The target is a ROK family protein from Lactobacillales.

Target sequence: MENGLVLLLGTGVGGGIVLNGQLHQGSHFQAGELSYMFAASRDMTLENTMGRRGSAVVFVNKSRELLGLAPGDGEEVLQALEERGNPKVTALFEQFCQDIVYIVHTLQISLDLDRVIFGGGISAQPLLLEGIQNKYNEIRDRVEWFKNSFEPIEIGLCKYGSEANLIGAVYQLLIEE

Starting minibinder sequence: SNGRKRVIDLLKKLMKKAARRNPEPLYLVNLLEGVETPEEIEEVIKKLDEKEKEPDVSEEMKNNIRAMKSVLKNFLARE

All structures here are predicted, and the binding outcomes are computed from them rather than measured.

Predicted affinity following N63F, the first swap, turns out lower. Asn63, on binder helix 4, hydrogen-bonds through its backbone to target Asn165. With phenylalanine there, the binder cannot be placed reliably on the target, so no new contacts explain the loss. The starting sequence remains the working design.

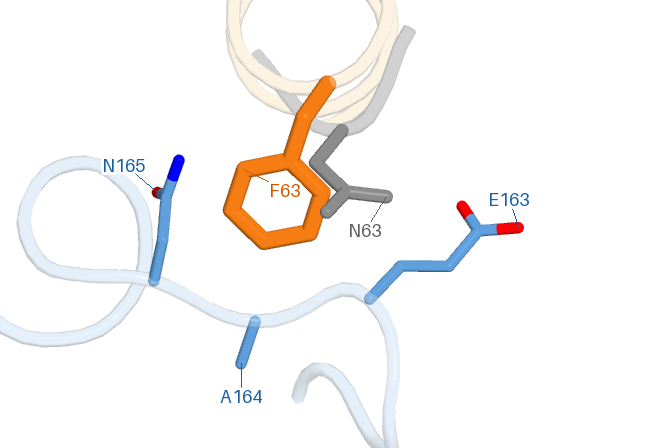
N63F beside target Glu163, Ala164 and Asn165, with the old side chain gray, the new one orange and target residues blue. Only one of the repeated predictions is pictured each time, with dashes for its possible hydrogen bonds; some don't hold up in repeat predictions, and the text doesn't count them.

For S70Y, the model expects binding to fall. Ser70, also on helix 4, only grazes target Tyr160 and Gly161, and the tyrosine candidate has no dependable bound arrangement. A large, rigid ring may not fit against this target loop. The swap is dropped.

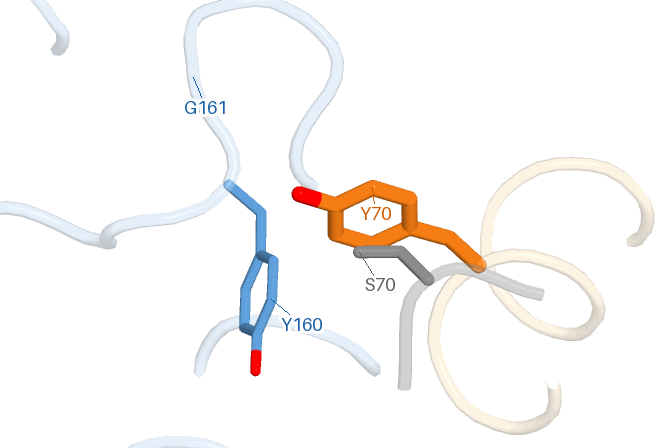
S70Y near target Tyr160 and Gly161.

Together, L10I and L14F are predicted to reduce binding. On binder helix 1, Leu10 rests against target Val170, Tyr171 and Leu174, while Leu14 meets target Leu23, Leu166 and Ile167. Both swaps keep the side chains nonpolar, which suggests a problem of shape, but the new complex is too uncertain to read and neither swap can be blamed alone. Neither is kept.

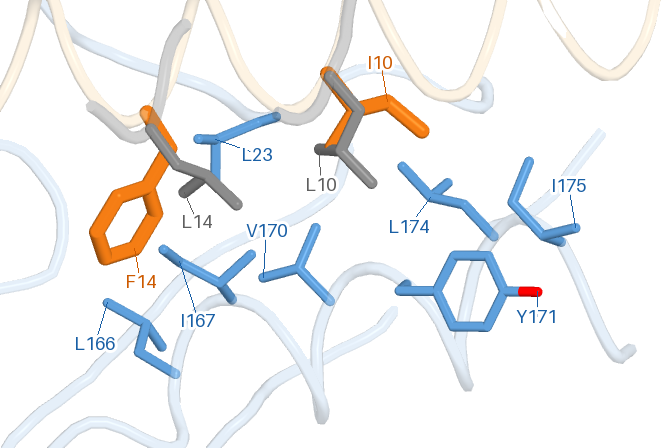
L10I and L14F among target Leu23, Leu166, Ile167, Val170, Tyr171 and Leu174.

With S70I, the modelled affinity of the binder for the target rises sharply. Where serine hardly reaches the surface, isoleucine lies against target Tyr160, Glu163 and Ala164, and binder Ala67 also gains contact with that alanine. The likely reason is that a medium-sized side chain fills space serine leaves empty, without the bulk of tyrosine. This candidate becomes the working design.

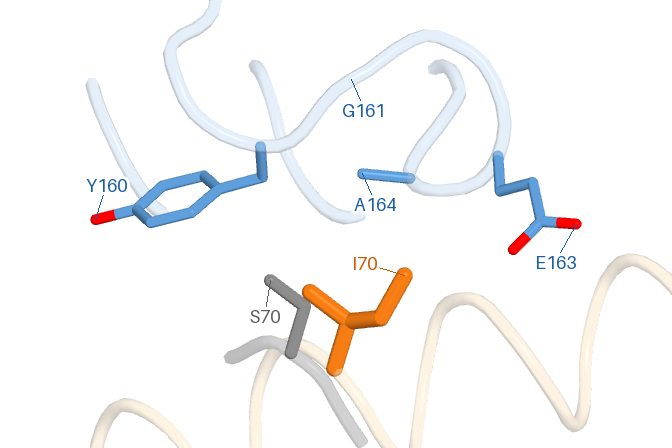
S70I with target Tyr160, Gly161, Glu163 and Ala164.

Computed affinity following K13I and N74D turns out higher. Binder position 13, on helix 1, touches target Gln25 as either residue. On helix 4, Asp74 keeps asparagine's packing against target Tyr160 and Tyr171 but hydrogen-bonds to both, where asparagine bonds only to Tyr171. Binder Arg78 gains a hydrogen bond to Tyr160 too, though it comes near the like charge of target Lys159, and binder Val7 loses target Ile175. A carboxylate is a good partner for tyrosine hydroxyls and may account for the gain, but the swaps are not tested separately. Both enter the working design.

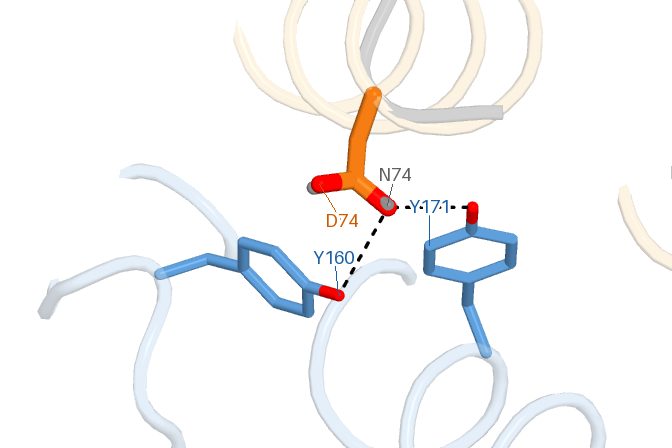
N74D beside target Tyr160 and Tyr171.

For V7F with M15Y, the model expects binding to fall steeply. These helix 1 positions keep their target partners, Tyr171 and Ile167 respectively. Binder Leu10 loses contact with Tyr171, while binder Lys17 gains a hydrogen bond to the backbone of target Phe29. One or both rings may crowd the target helix, although such modest contact changes do not explain so large a drop. The pair is discarded.

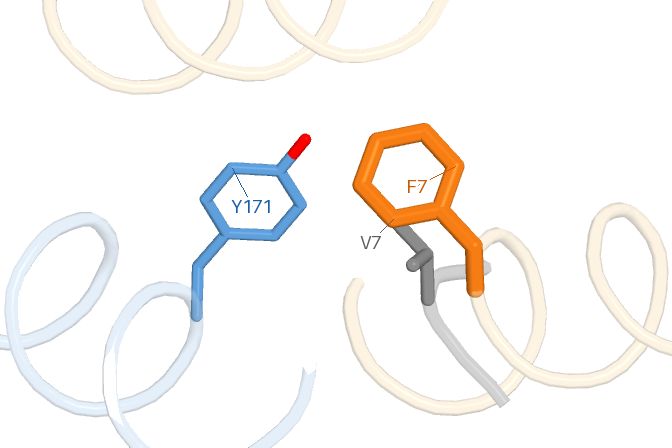
V7F next to target Tyr171.

In this binder, L10A boosts predicted binding. Leu10 touches target Leu23, Val170, Tyr171 and Leu174, whereas alanine reaches only Leu23. Its neighbours gain, however: binder Ile13 now meets target Leu23, and binder Leu14 adds target Leu166 and Val170. The smaller side chain plausibly lets helix 1 settle better on this nonpolar patch. L10A joins S70I, K13I and N74D in the working design.

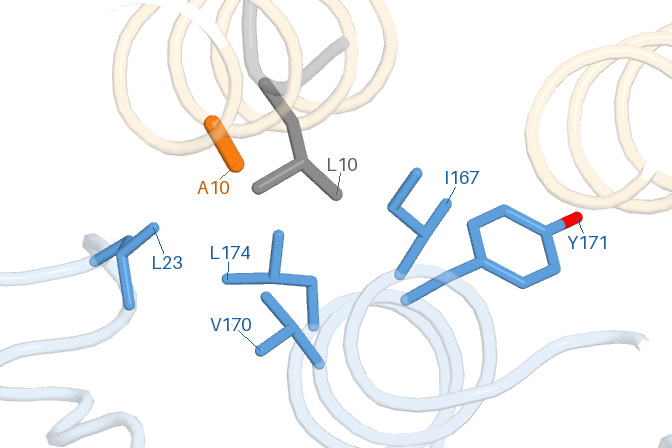
L10A among target Leu23, Ile167, Val170, Tyr171 and Leu174.

With V7Q, the expected affinity stays about where it was. Glutamine preserves valine's contact with target Tyr171 and extends to target Leu174, while binder Leu11 picks up target Ile167. The position seems to accept a flexible polar side chain without profiting from it, and Val7 stays.

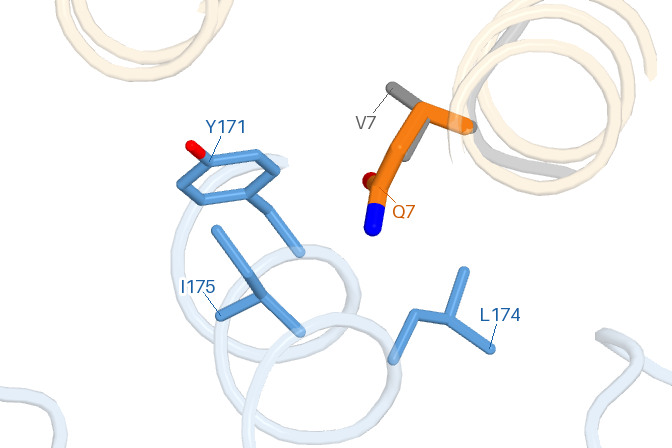
V7Q near target Tyr171, Leu174 and Ile175.

Modelled affinity following R6H turns out essentially unchanged. Arg6, early in helix 1, skims target Asn20, Gly21, Gln22 and Leu174, and histidine settles against Gln22. This loop contact probably contributes little, and the working design retains arginine.

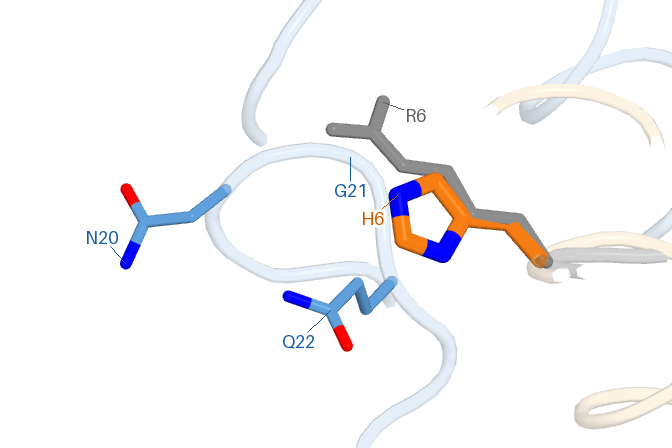
R6H beside target Asn20, Gly21 and Gln22.

For F75Y, the model expects binding to hold. Either residue at this helix 4 position leans on target Tyr171 and hydrogen-bonds to it through the binder backbone. The added hydroxyl finds no target partner, which may be why it makes no difference. Phe75 remains.

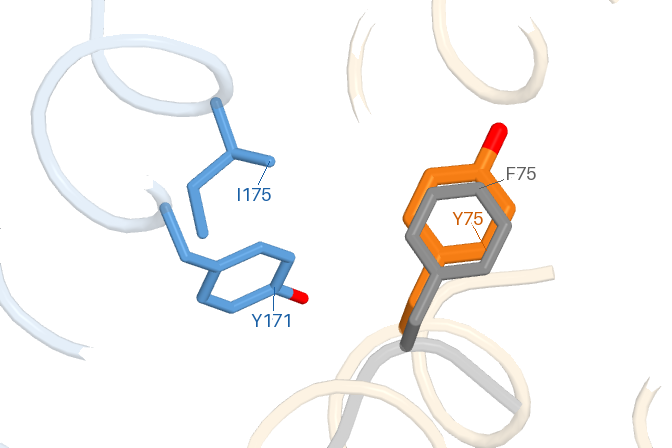
F75Y with target Tyr171 and Ile175.

L14G does not appreciably alter computed binding. Leu14 sits against target Leu23, Leu166, Ile167 and Val170, and glycine gives up nearly all of this. Binder Ala10 also loses target Leu23, binder Arg20 stops packing against target His28, and binder Lys17 loses its salt bridge to target Glu33. In exchange, Lys17 reaches target Leu23 and the backbone of target His24, and binder Leu11 meets target Ile167. This rearrangement may offset the missing leucine, but the swap is not adopted.

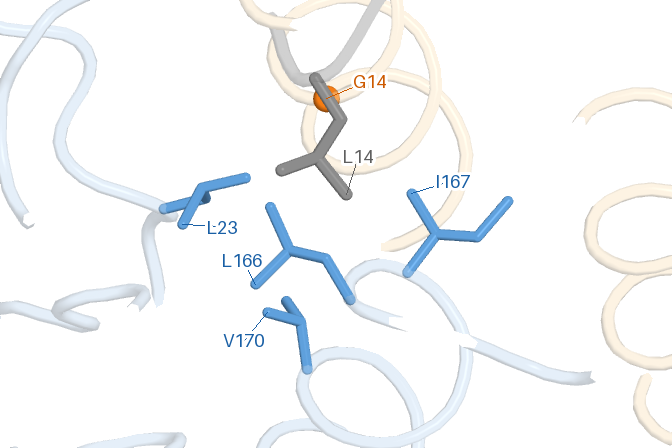
L14G among target Leu23, Leu166, Ile167 and Val170.

With I70E, predicted affinity stays roughly level. Glutamate still lies against target Tyr160, trading isoleucine's contacts with target Glu163 and Ala164 for a hydrogen bond to the backbone of target Gly161. Binder Asn63 replaces binder Ala67 against Ala164 and forms a backbone hydrogen bond to target Asn165, while binder Leu11 gains target Ile167. The new contacts seem to balance the lost packing. Ile70 stays.

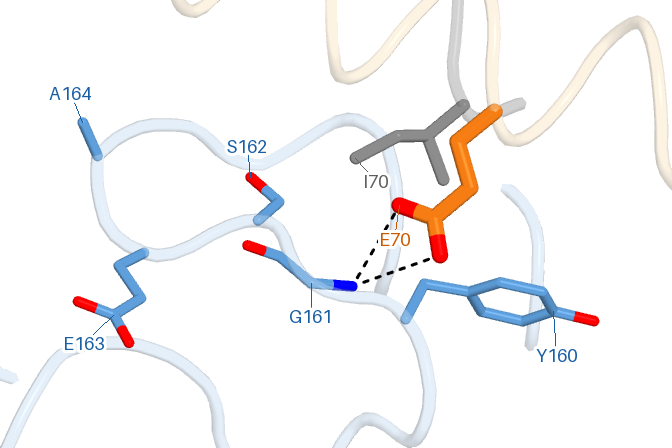
I70E along target Tyr160, Gly161, Ser162, Glu163 and Ala164.

Expected affinity following E54D turns out much the same. Position 54 lies in a binder loop and has no lasting contact with the target as either acid, so shortening it presumably leaves the interface alone. The swap is left out.

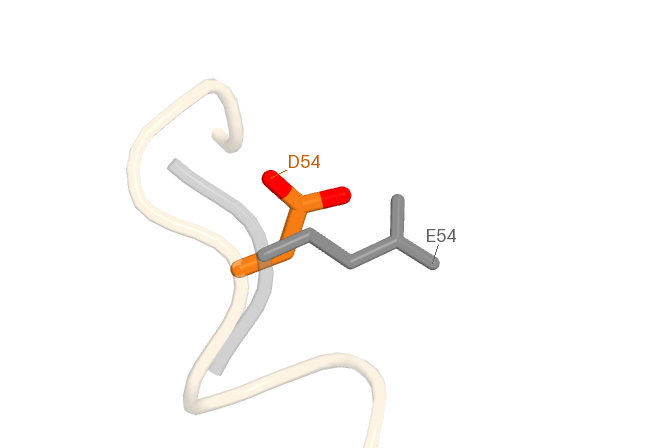
E54D, with no target residue close enough to draw.

For N2E with I70E, the model expects binding to hold steady. Position 2, at the start of helix 1, makes no stable target contact before or after. Glu70 again rests on target Tyr160 and bonds to the backbone of target Gly161, with the same surrounding shifts as I70E alone. N2E therefore appears to add nothing, and neither swap is carried forward.

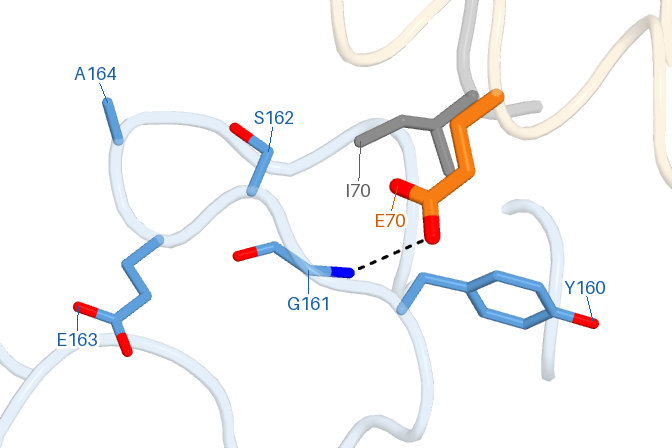
I70E beside the target stretch from Tyr160 to Ala164.

In this binder, D74H has little effect on modelled binding. Histidine remains against target Tyr160 and Tyr171 and still hydrogen-bonds to Tyr171, but the bonds to Tyr160 from binder positions 74 and 78 disappear. Those bonds thus seem dispensable with histidine present, a reason for caution in crediting them with the earlier gain from K13I and N74D. Asp74 is retained.

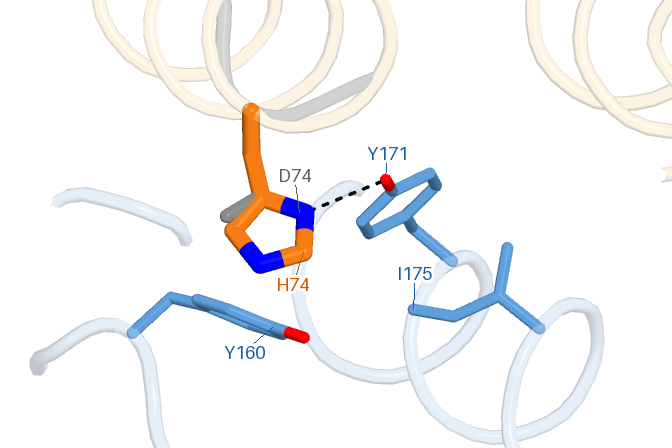
D74H near target Tyr160, Tyr171 and Ile175.

With V7I, computed affinity stays close to that of the working design. The longer side chain keeps target Tyr171 and adds target Ile175. As with glutamine, reaching further along the target helix brings no evident benefit, so valine remains.

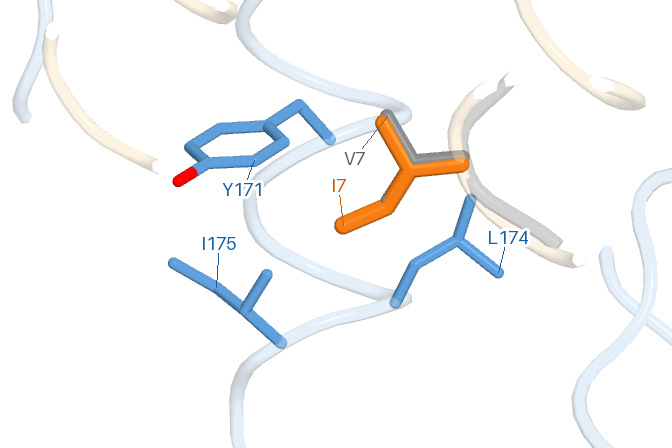
V7I with target Tyr171, Leu174 and Ile175.

Predicted affinity following R66E and M68I, both on helix 4, turns out about equal. Position 66 has no persistent target partner with either charge, while Ile68 sits against target Ile167, which methionine only brushes. Binder Phe75 gains target Ile175, but binder Arg20, Ala67 and Ile70 lose packing with target His28, Ala164 and Glu163 respectively. Gains and losses may cancel, and the pair is not kept.

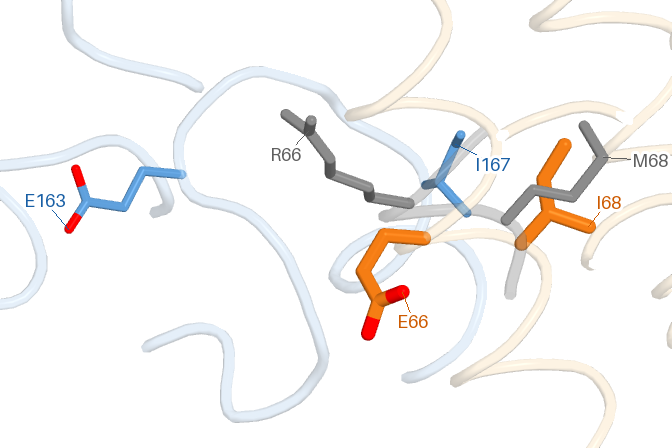
R66E and M68I near target Glu163 and Ile167.

The best design overall carries L10A, K13I, S70I and N74D. Its interface is modelled with confidence, and it is predicted to bind far better than the starting sequence.

Final sequence: SNGRKRVIDALKILMKKAARRNPEPLYLVNLLEGVETPEEIEEVIKKLDEKEKEPDVSEEMKNNIRAMKIVLKDFLARE

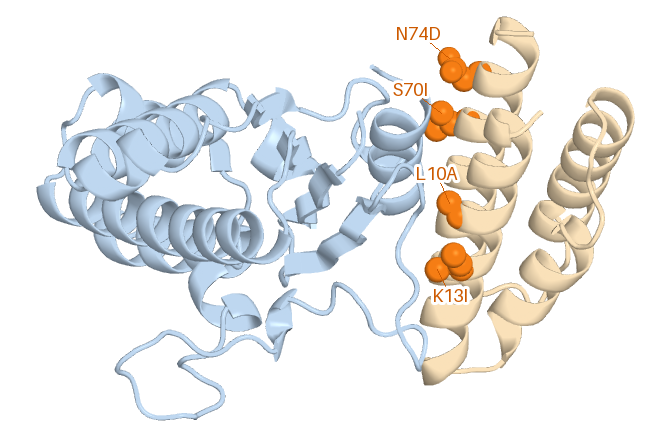
The final complex, with the target pale blue, the binder pale orange and side chains that differ from the start as orange spheres.

The predictions favor a binder that lays helices 1 and 4 over target Ile167 and Tyr171 and reaches the neighbouring loops. On helix 4, the clearest preference is a medium-sized side chain at position 70 that packs against target Tyr160: isoleucine and glutamate both serve, serine does much less well, and tyrosine is worse still. Position 74 suits aspartate or histidine, touching both target tyrosines and hydrogen-bonding to Tyr171. Binder Ala67, Val71 and an aromatic residue at 75 supply the surrounding packing.

On helix 1, the predictions prefer alanine to leucine at position 10, with binder Ile13 and Leu14 covering target Leu23, although glycine is tolerated at 14. Position 7 accepts valine, isoleucine or glutamine. Binder Lys17 forms a salt bridge with target Glu33, and binder Arg20 hydrogen-bonds to target His28 and Gln30, though no candidate tests replacing either. The changes to avoid are those that put new aromatic rings into the interface: N63F, S70Y, and the pairs L10I with L14F and V7F with M15Y are all predicted to weaken binding.